A tyrosine, the lone aromatic side chain in a patch of loops rich in aspartate and glutamate, stands out at this site on an isochorismatase-like domain-containing protein. Facing it is a helical minibinder of 73 residues. Every structure and outcome here is computed, and nothing rests on a binding measurement.

Target sequence: MPTAVHTPHSALLIIDVQVNVVAEAYEREQTIENINTALSRARAAGAPVVWVQHSEDGLERGSDGWAIVPELLPHEGELHVYKTYGDAFEDTDLEAQLDAKDVRTLVVCGAQTDFCVRSTIHSGLTRGFNVTLVGDAHTTDDLSGYGAPTPNRVVAHTNMYWAGQRAPGRKAAVVNAAEVEFV

Starting binder: SELRAEIRRKFRQLRYRIYALRRGKTSAKKVKKMKDKVKALVDQSGNPELAAYFAHYNRKFEEVKAEVERRQQ

Computed backbone of the complex, before any changes:
Amino acid sequence: MPTAVHTPHSALLIIDVQVNVVAEAYEREQTIENINTALSRARAAGAPVVWVQHSEDGLERGSDGWAIVPELLPHEGELHVYKTYGDAFEDTDLEAQLDAKDVRTLVVCGAQTDFCVRSTIHSGLTRGFNVTLVGDAHTTDDLSGYGAPTPNRVVAHTNMYWAGQRAPGRKAAVVNAAEVEFV
Amino acid sequence: SELRAEIRRKFRQLRYRIYALRRGKTSAKKVKKMKDKVKALVDQSGNPELAAYFAHYNRKFEEVKAEVERRQQ
Repeated sequence: MPTAVHTPHSALLIIDVQVNVVAEAYEREQTIENINTALSRARAAGAPVVWVQHSEDGLERGSDGWAIVPELLPHEGELHVYKTYGDAFEDTDLEAQLDAKDVRTLVVCGAQTDFCVRSTIHSGLTRGFNVTLVGDAHTTDDLSGYGAPTPNRVVAHTNMYWAGQRAPGRKAAVVNAAEVEFV
Repeated sequence: SELRAEIRRKFRQLRYRIYALRRGKTSAKKVKKMKDKVKALVDQSGNPELAAYFAHYNRKFEEVKAEVERRQQ
């Protein structure tokens, strides 16, 4: 196997699990517990962990609502990306940080399923990464009053949708937190 | 359109302020000021889908306001 000497790495991306962003998210507590499971597995494997935080008017950098939820504890030396658009790659140093760590597989969790998570997983796949969505570790708000599906259906549909994604030379996958692997 | 995108950004900002109200980090008066500004933009748009979005956030604001008032009893 001509590439057996060099195996590209995988990294955990934790998208926007911030006090205001997930304040009323569907299955908030269970989702955060599952994120913590994926986080523990990434750390045990020595894989890079990337903390992504969104900011905008009303979600100001440094504010109470902007902070990563207290249930999750970033470790010193883990990576941070600060974004102002839905796609975590847009106008950020995310790709540069991943390249510096020789990362070609993204393991993605966080919020919101149908906004920043959706945008970022497609962007990652288009940019040449393998992208695994952690199927029980993403969530969204109940926007069914506006014509959106209920949040349980948004999550389930996204998992079904992502499991069926295809790209030449790249893999899209859905794996639950207890079974994610990092190399 | 640029107006429609701006209104959707304002909806998100309003939602975050409603969450801060629930946590005691702002006042109902301050959130109402933001809500009224969003209403003005939605009314200007003449868009019935945006009006429905606003009605939902208005109901949410009133629910949270009532919840906060009960905690202060």

The binder's first helix lies across the target loops that carry Asn20, Glu24, Glu56 and Asp57, while its third helix meets that tyrosine, the target's Tyr146. Each step makes a swap in the template, meaning the best design so far, and is judged against it.

In the first helix, the binder's Gln13 rests against the target's Asp57. What does Q13M do?

Prediction: A loss in predicted affinity, with no reliable placement of the binder on the target. Methionine keeps a similar length but lacks the polar amide, which may be the better neighbour for an aspartate. Gln13 stays.

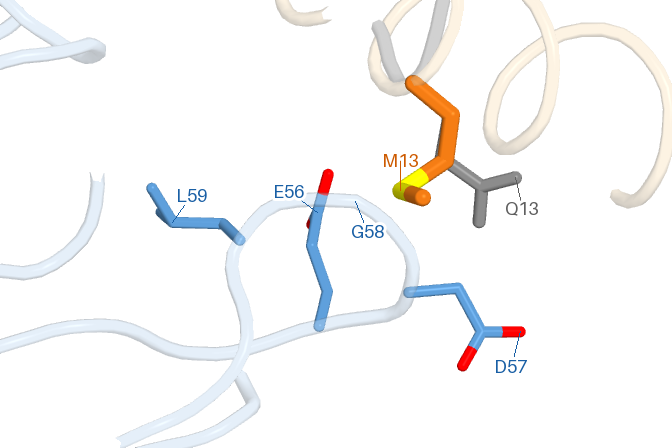
Q13M laid onto the earlier pose, with the old side chain gray, the new one orange, and target residues Glu56, Asp57, Gly58 and Leu59 blue. The close-ups each come from a single predicted structure, whose polar contacts are dashed; the discussion ignores those that don't recur across predictions.

The binder's Tyr19, further along that helix, lies against the target's Asn20, Ala23 and Glu24. What follows when Y19F removes its hydroxyl?

Prediction: Predicted affinity falls, and the bound arrangement becomes uncertain. Since the ring is preserved, the hydroxyl probably matters in these polar surroundings. The template keeps tyrosine.

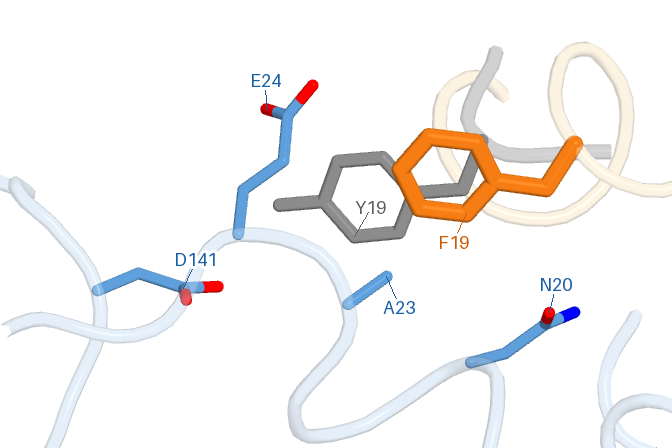
Y19F beside target residues Asn20, Ala23, Glu24 and Asp141.

Midway along the first helix, the binder's Tyr16 touches the target's Asn20 and Leu59. How does Y16H fare?

Prediction: This is a predicted loss, and there is no trustworthy complex to inspect. Histidine's smaller, more polar ring may span the gap between these target loops less well, so Tyr16 remains.

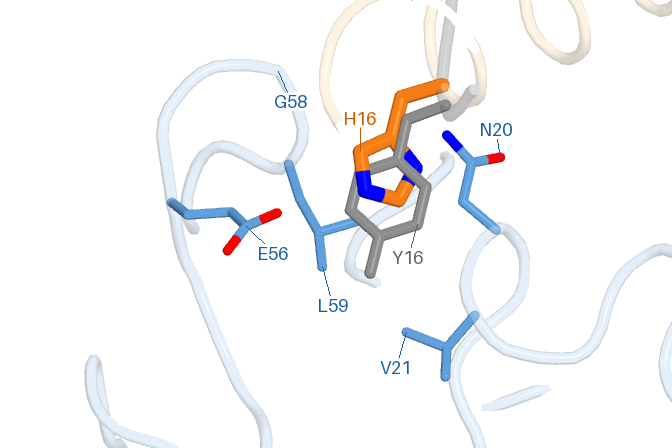
Y16H among target residues Asn20, Val21, Glu56, Gly58 and Leu59.

Near the end of that helix, the binder's Arg23 contacts the target's Val19, hydrogen bonds to Asn20 and forms a salt bridge with Asp64. What should we expect of R23H?

Prediction: Computed affinity drops, and the binder finds no convincing position. Histidine is shorter and mostly uncharged, so it likely cannot replace arginine's reach or its attraction to aspartate. The swap is set aside.

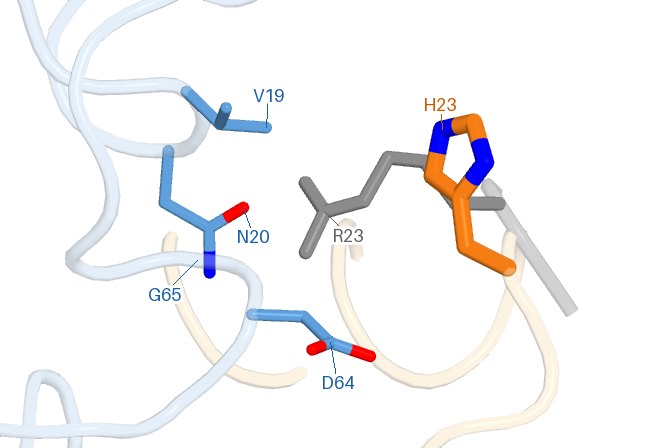
R23H with target residues Val19, Asn20, Asp64 and Gly65.

Next door, the binder's Arg22 forms a salt bridge with the target's Glu24. What happens when R22E reverses the charge?

Prediction: Predicted affinity is about level, and the template stands. Glu22 has no lasting contact with the target, and the binder shifts. Its Arg4 and Arg8 now meet the target's Tyr146, with Arg8 also reaching Phe115, while its Arg12, Gln13 and Arg23 lose their packing against the target's Glu56, Asp57 and Val19, respectively. The new contacts may offset those lost, so a similar outcome can hide a different interface.

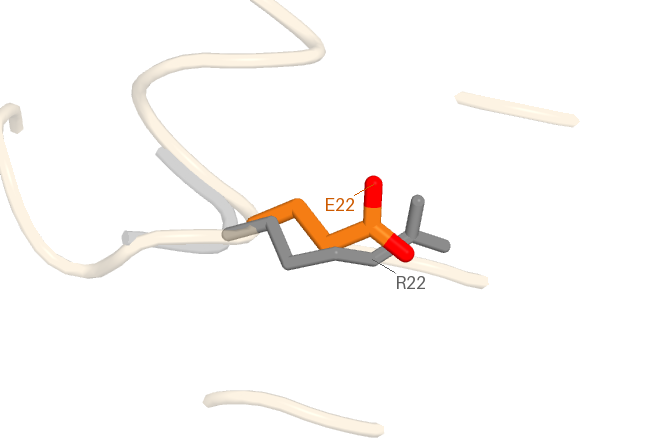
R22E with the old binder laid onto the new pose and no target residue near enough to draw.

The binder's Ala20, also in the first helix, has no consistent partner on the target. Does A20S change anything?

Prediction: Predicted affinity rises sharply, and this design becomes the template. Ser20 hydrogen bonds to the target's Asn20, and the binder's Tyr16 gains a backbone hydrogen bond with the same asparagine, although the binder's Tyr57 comes away from the target's Tyr146. An asparagine amide can both donate and accept hydrogen bonds, and a small hydroxyl plausibly completes the network around it without crowding.

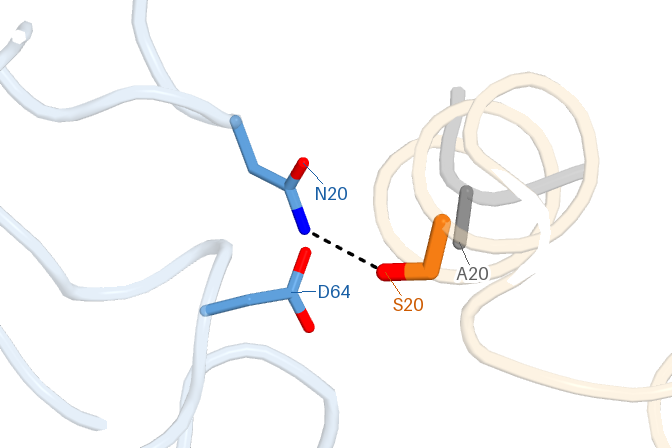
A20S near target residues Asn20 and Asp64.

Over in the second helix, the binder's Met34 makes no sustained contact with the target. What comes of M34F?

Prediction: A predicted gain, so Phe34 joins Ser20 in the template. The ring only grazes the target's Asp57, which hardly explains the result. It may instead firm up the binder's own packing.

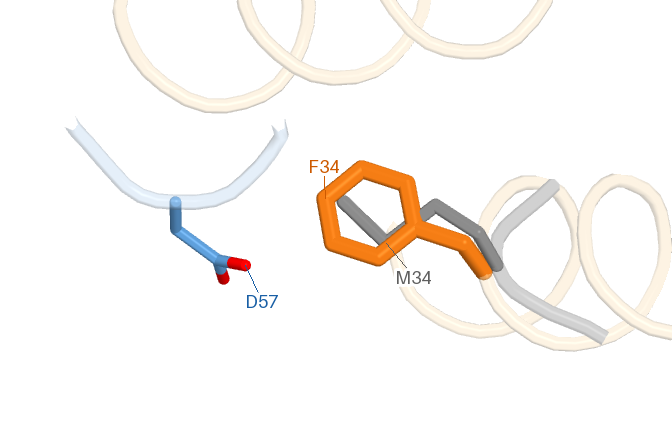
M34F and the target's Asp57.

In this template, Arg17 of the binder's first helix makes a salt bridge with the target's Asp57. Where does R17K leave us?

Prediction: Modelled affinity is essentially unchanged, and Arg17 stays. Lysine preserves the bridge and leans on the target's Gly58, while the binder's Gln13 gains a hydrogen bond to the target's Glu56. Either positive side chain appears to serve here.

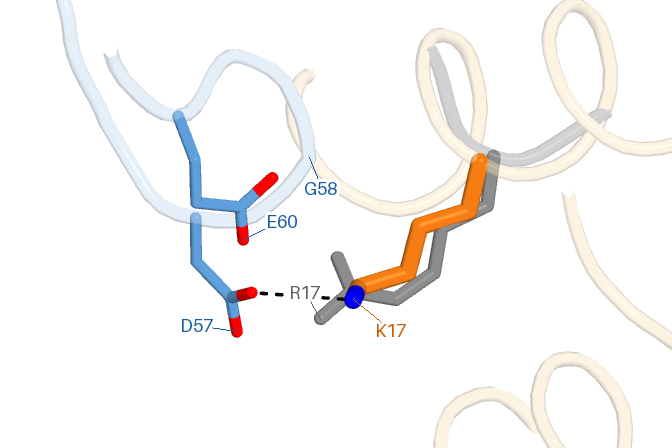
R17K alongside target residues Asp57, Gly58 and Glu60.

Earlier in the helix, the binder's Arg12 lies along the target's Glu56 and pairs with its charge. What is the effect of R12H?

Prediction: A large predicted loss leaves the template as it is. The variant cannot be placed with confidence, but a likely cause is that histidine offers the glutamate neither a long chain nor a dependable positive charge.

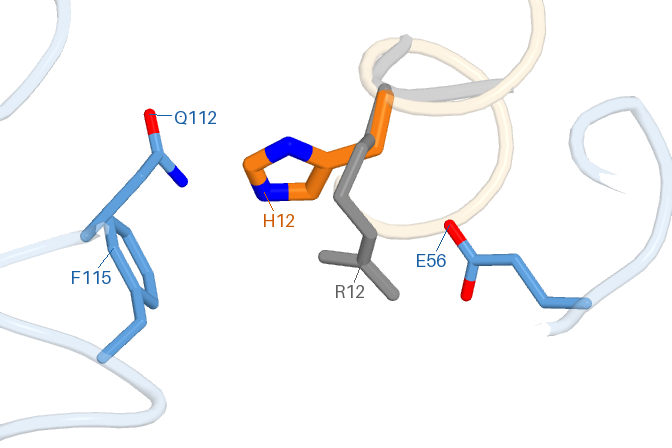
R12H laid onto the earlier pose, with target residues Glu56, Gln112 and Phe115.

The binder's Gln13 still sits against the target's Asp57. How does a ring do there, in Q13H?

Prediction: Predicted affinity falls steeply, with no well-defined complex, and glutamine is retained. Histidine can form hydrogen bonds, so polarity alone seems insufficient. Taken with methionine, it suggests that the position suits a side chain both flexible and polar.

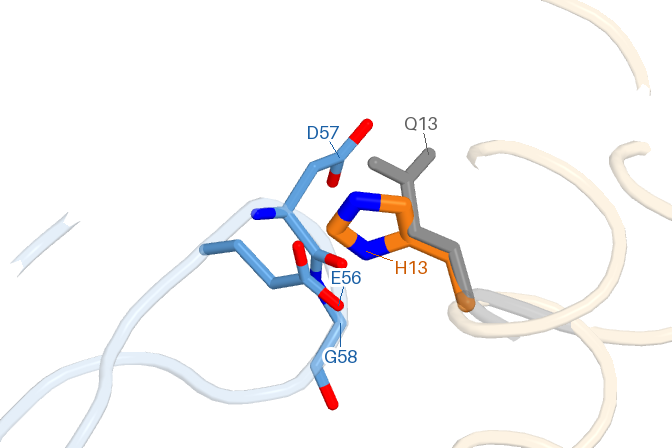
Q13H laid onto the earlier pose, by target residues Glu56, Asp57 and Gly58.

On the third helix, the binder's Glu49 just brushes the target's Tyr146. What does E49W bring?

Prediction: The result is a predicted loss, and the swap is dropped. Tryptophan does settle against Tyr146, but the binder's Tyr16 loses contact with the target's Val21. Bulk at one edge may disturb the seating of the central helix.

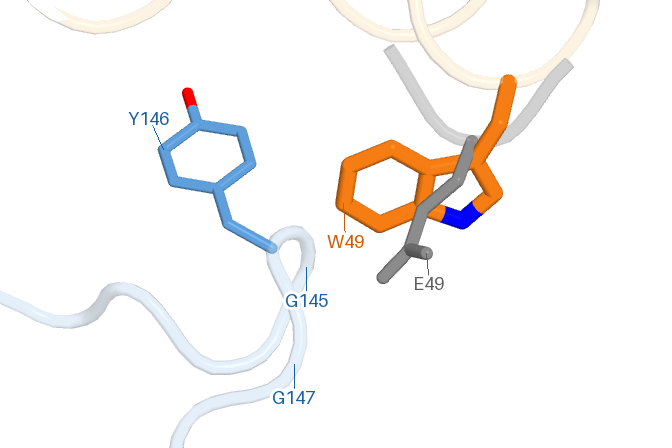
E49W next to target residues Gly145, Tyr146 and Gly147.

Back in the first helix, the binder's Tyr19 covers the target's Asn20, Ala23 and Glu24. What if Y19Q trades its ring for an amide?

Prediction: Affinity is predicted to fall, so Tyr19 stays. Glutamine touches Ala23 and hydrogen bonds to Glu24, but no longer lies against Asn20. As phenylalanine also fares worse, the position probably uses both the broad ring and its polar tip.

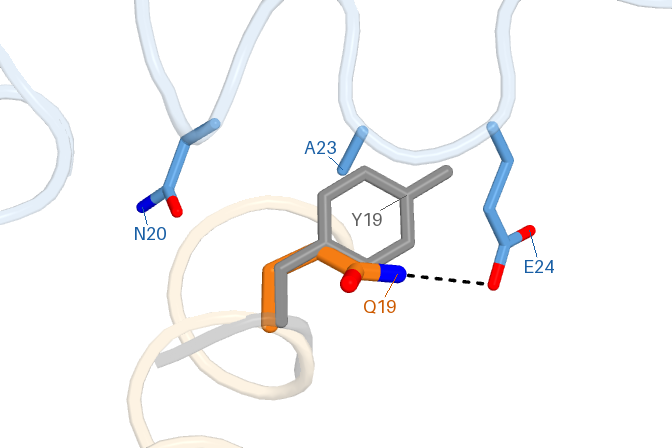
Y19Q facing target residues Asn20, Ala23 and Glu24.

The binder's Tyr53, in the third helix, presses against the target's Tyr146. How does the design respond to Y53R?

Prediction: The predicted loss is large, and the binding geometry is left unresolved. Arginine can pair with aromatic rings, but here it apparently cannot stand in for the packing of one tyrosine against another. Tyr53 is kept.

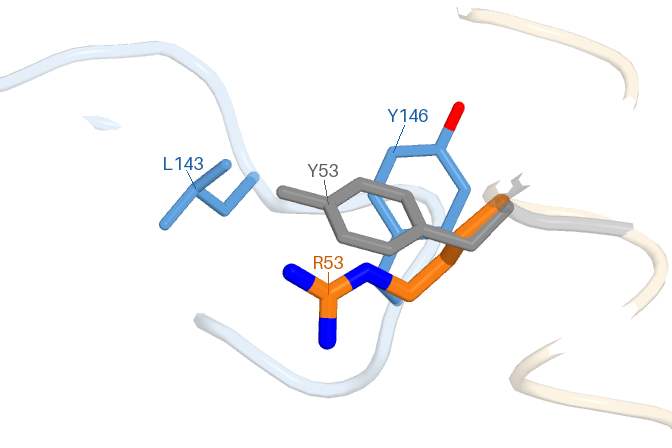
Y53R laid onto the earlier pose, with target residues Leu143 and Tyr146.

One turn along, the binder's Tyr57 now makes only glancing contact with the target's Leu143. Which way does Y57A move things?

Prediction: Predicted affinity rises, and Ala57 enters the template. Both the alanine and the binder's Phe11 now nestle against the target's Tyr146. The binder's Arg15 exchanges its salt bridge with the target's Asp141 for contact with Leu143, and the binder's Tyr19 hydrogen bonds to that aspartate. Meanwhile, the binder's His56 loses its hydrogen bond to Tyr146. Removing a bulky ring plausibly lets this target loop fit more closely.

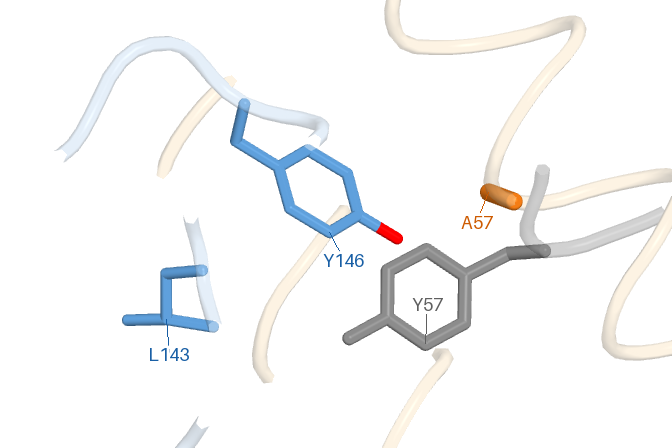
Y57A beside target residues Leu143 and Tyr146.

With Ala57 in place, the binder's Gln13 continues to touch the target's Asp57. What does a branched side chain do in Q13I?

Prediction: Computed affinity falls, and the template is unchanged. Isoleucine still contacts Asp57, but the binder's Arg17 loses its salt bridge to that residue, and the binder's Tyr16 parts from the target's Glu56. A stiff, nonpolar side chain may unsettle its neighbours, consistent with a preference for glutamine's flexible amide.

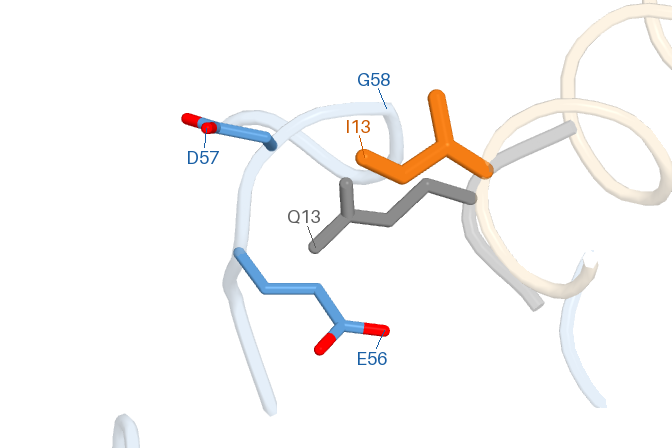
Q13I with target residues Glu56, Asp57 and Gly58.

The best design of the series carries A20S/M34F/Y57A. It shows a large predicted gain over the start, and its interface is modelled with confidence.

Final binder: SELRAEIRRKFRQLRYRIYSLRRGKTSAKKVKKFKDKVKALVDQSGNPELAAYFAHANRKFEEVKAEVERRQQ

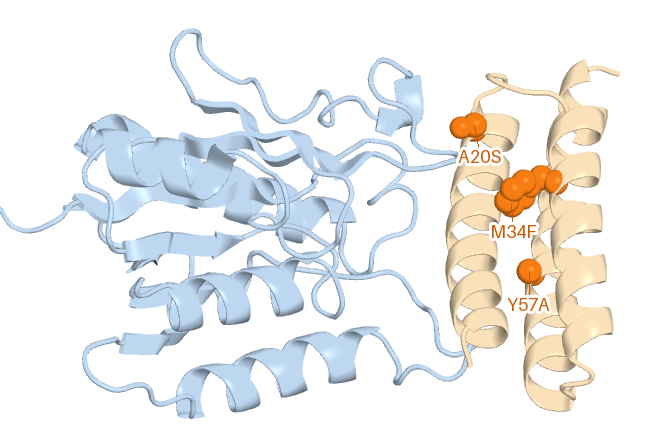
The whole final complex, with the target pale blue, the binder pale orange, and the side chains changed by A20S/M34F/Y57A as orange spheres.

What, then, does this target want from a binder? The predictions favor a first helix that surrounds the target's Asn20 with tyrosines at 16 and 19, a small hydrogen-bonding serine at 20, and a long arginine at 23 that also reaches the target's Asp64. Opposite the target's acidic Glu56 and Asp57, they favor arginine at 12, glutamine at 13, and either arginine or lysine at 17. For the target's Tyr146, they favor the binder's aromatic Tyr53 with a small alanine nearby at 57. Phenylalanine is preferred to methionine at binder position 34, for reasons the contacts leave open, and position 22 tolerates charge reversal, though with a shifted pose.

On the binder, the predictions argue against histidine at 12, 13, 16 or 23, methionine or isoleucine at 13, losing either the ring or the hydroxyl at 19, tryptophan at 49, and arginine at 53.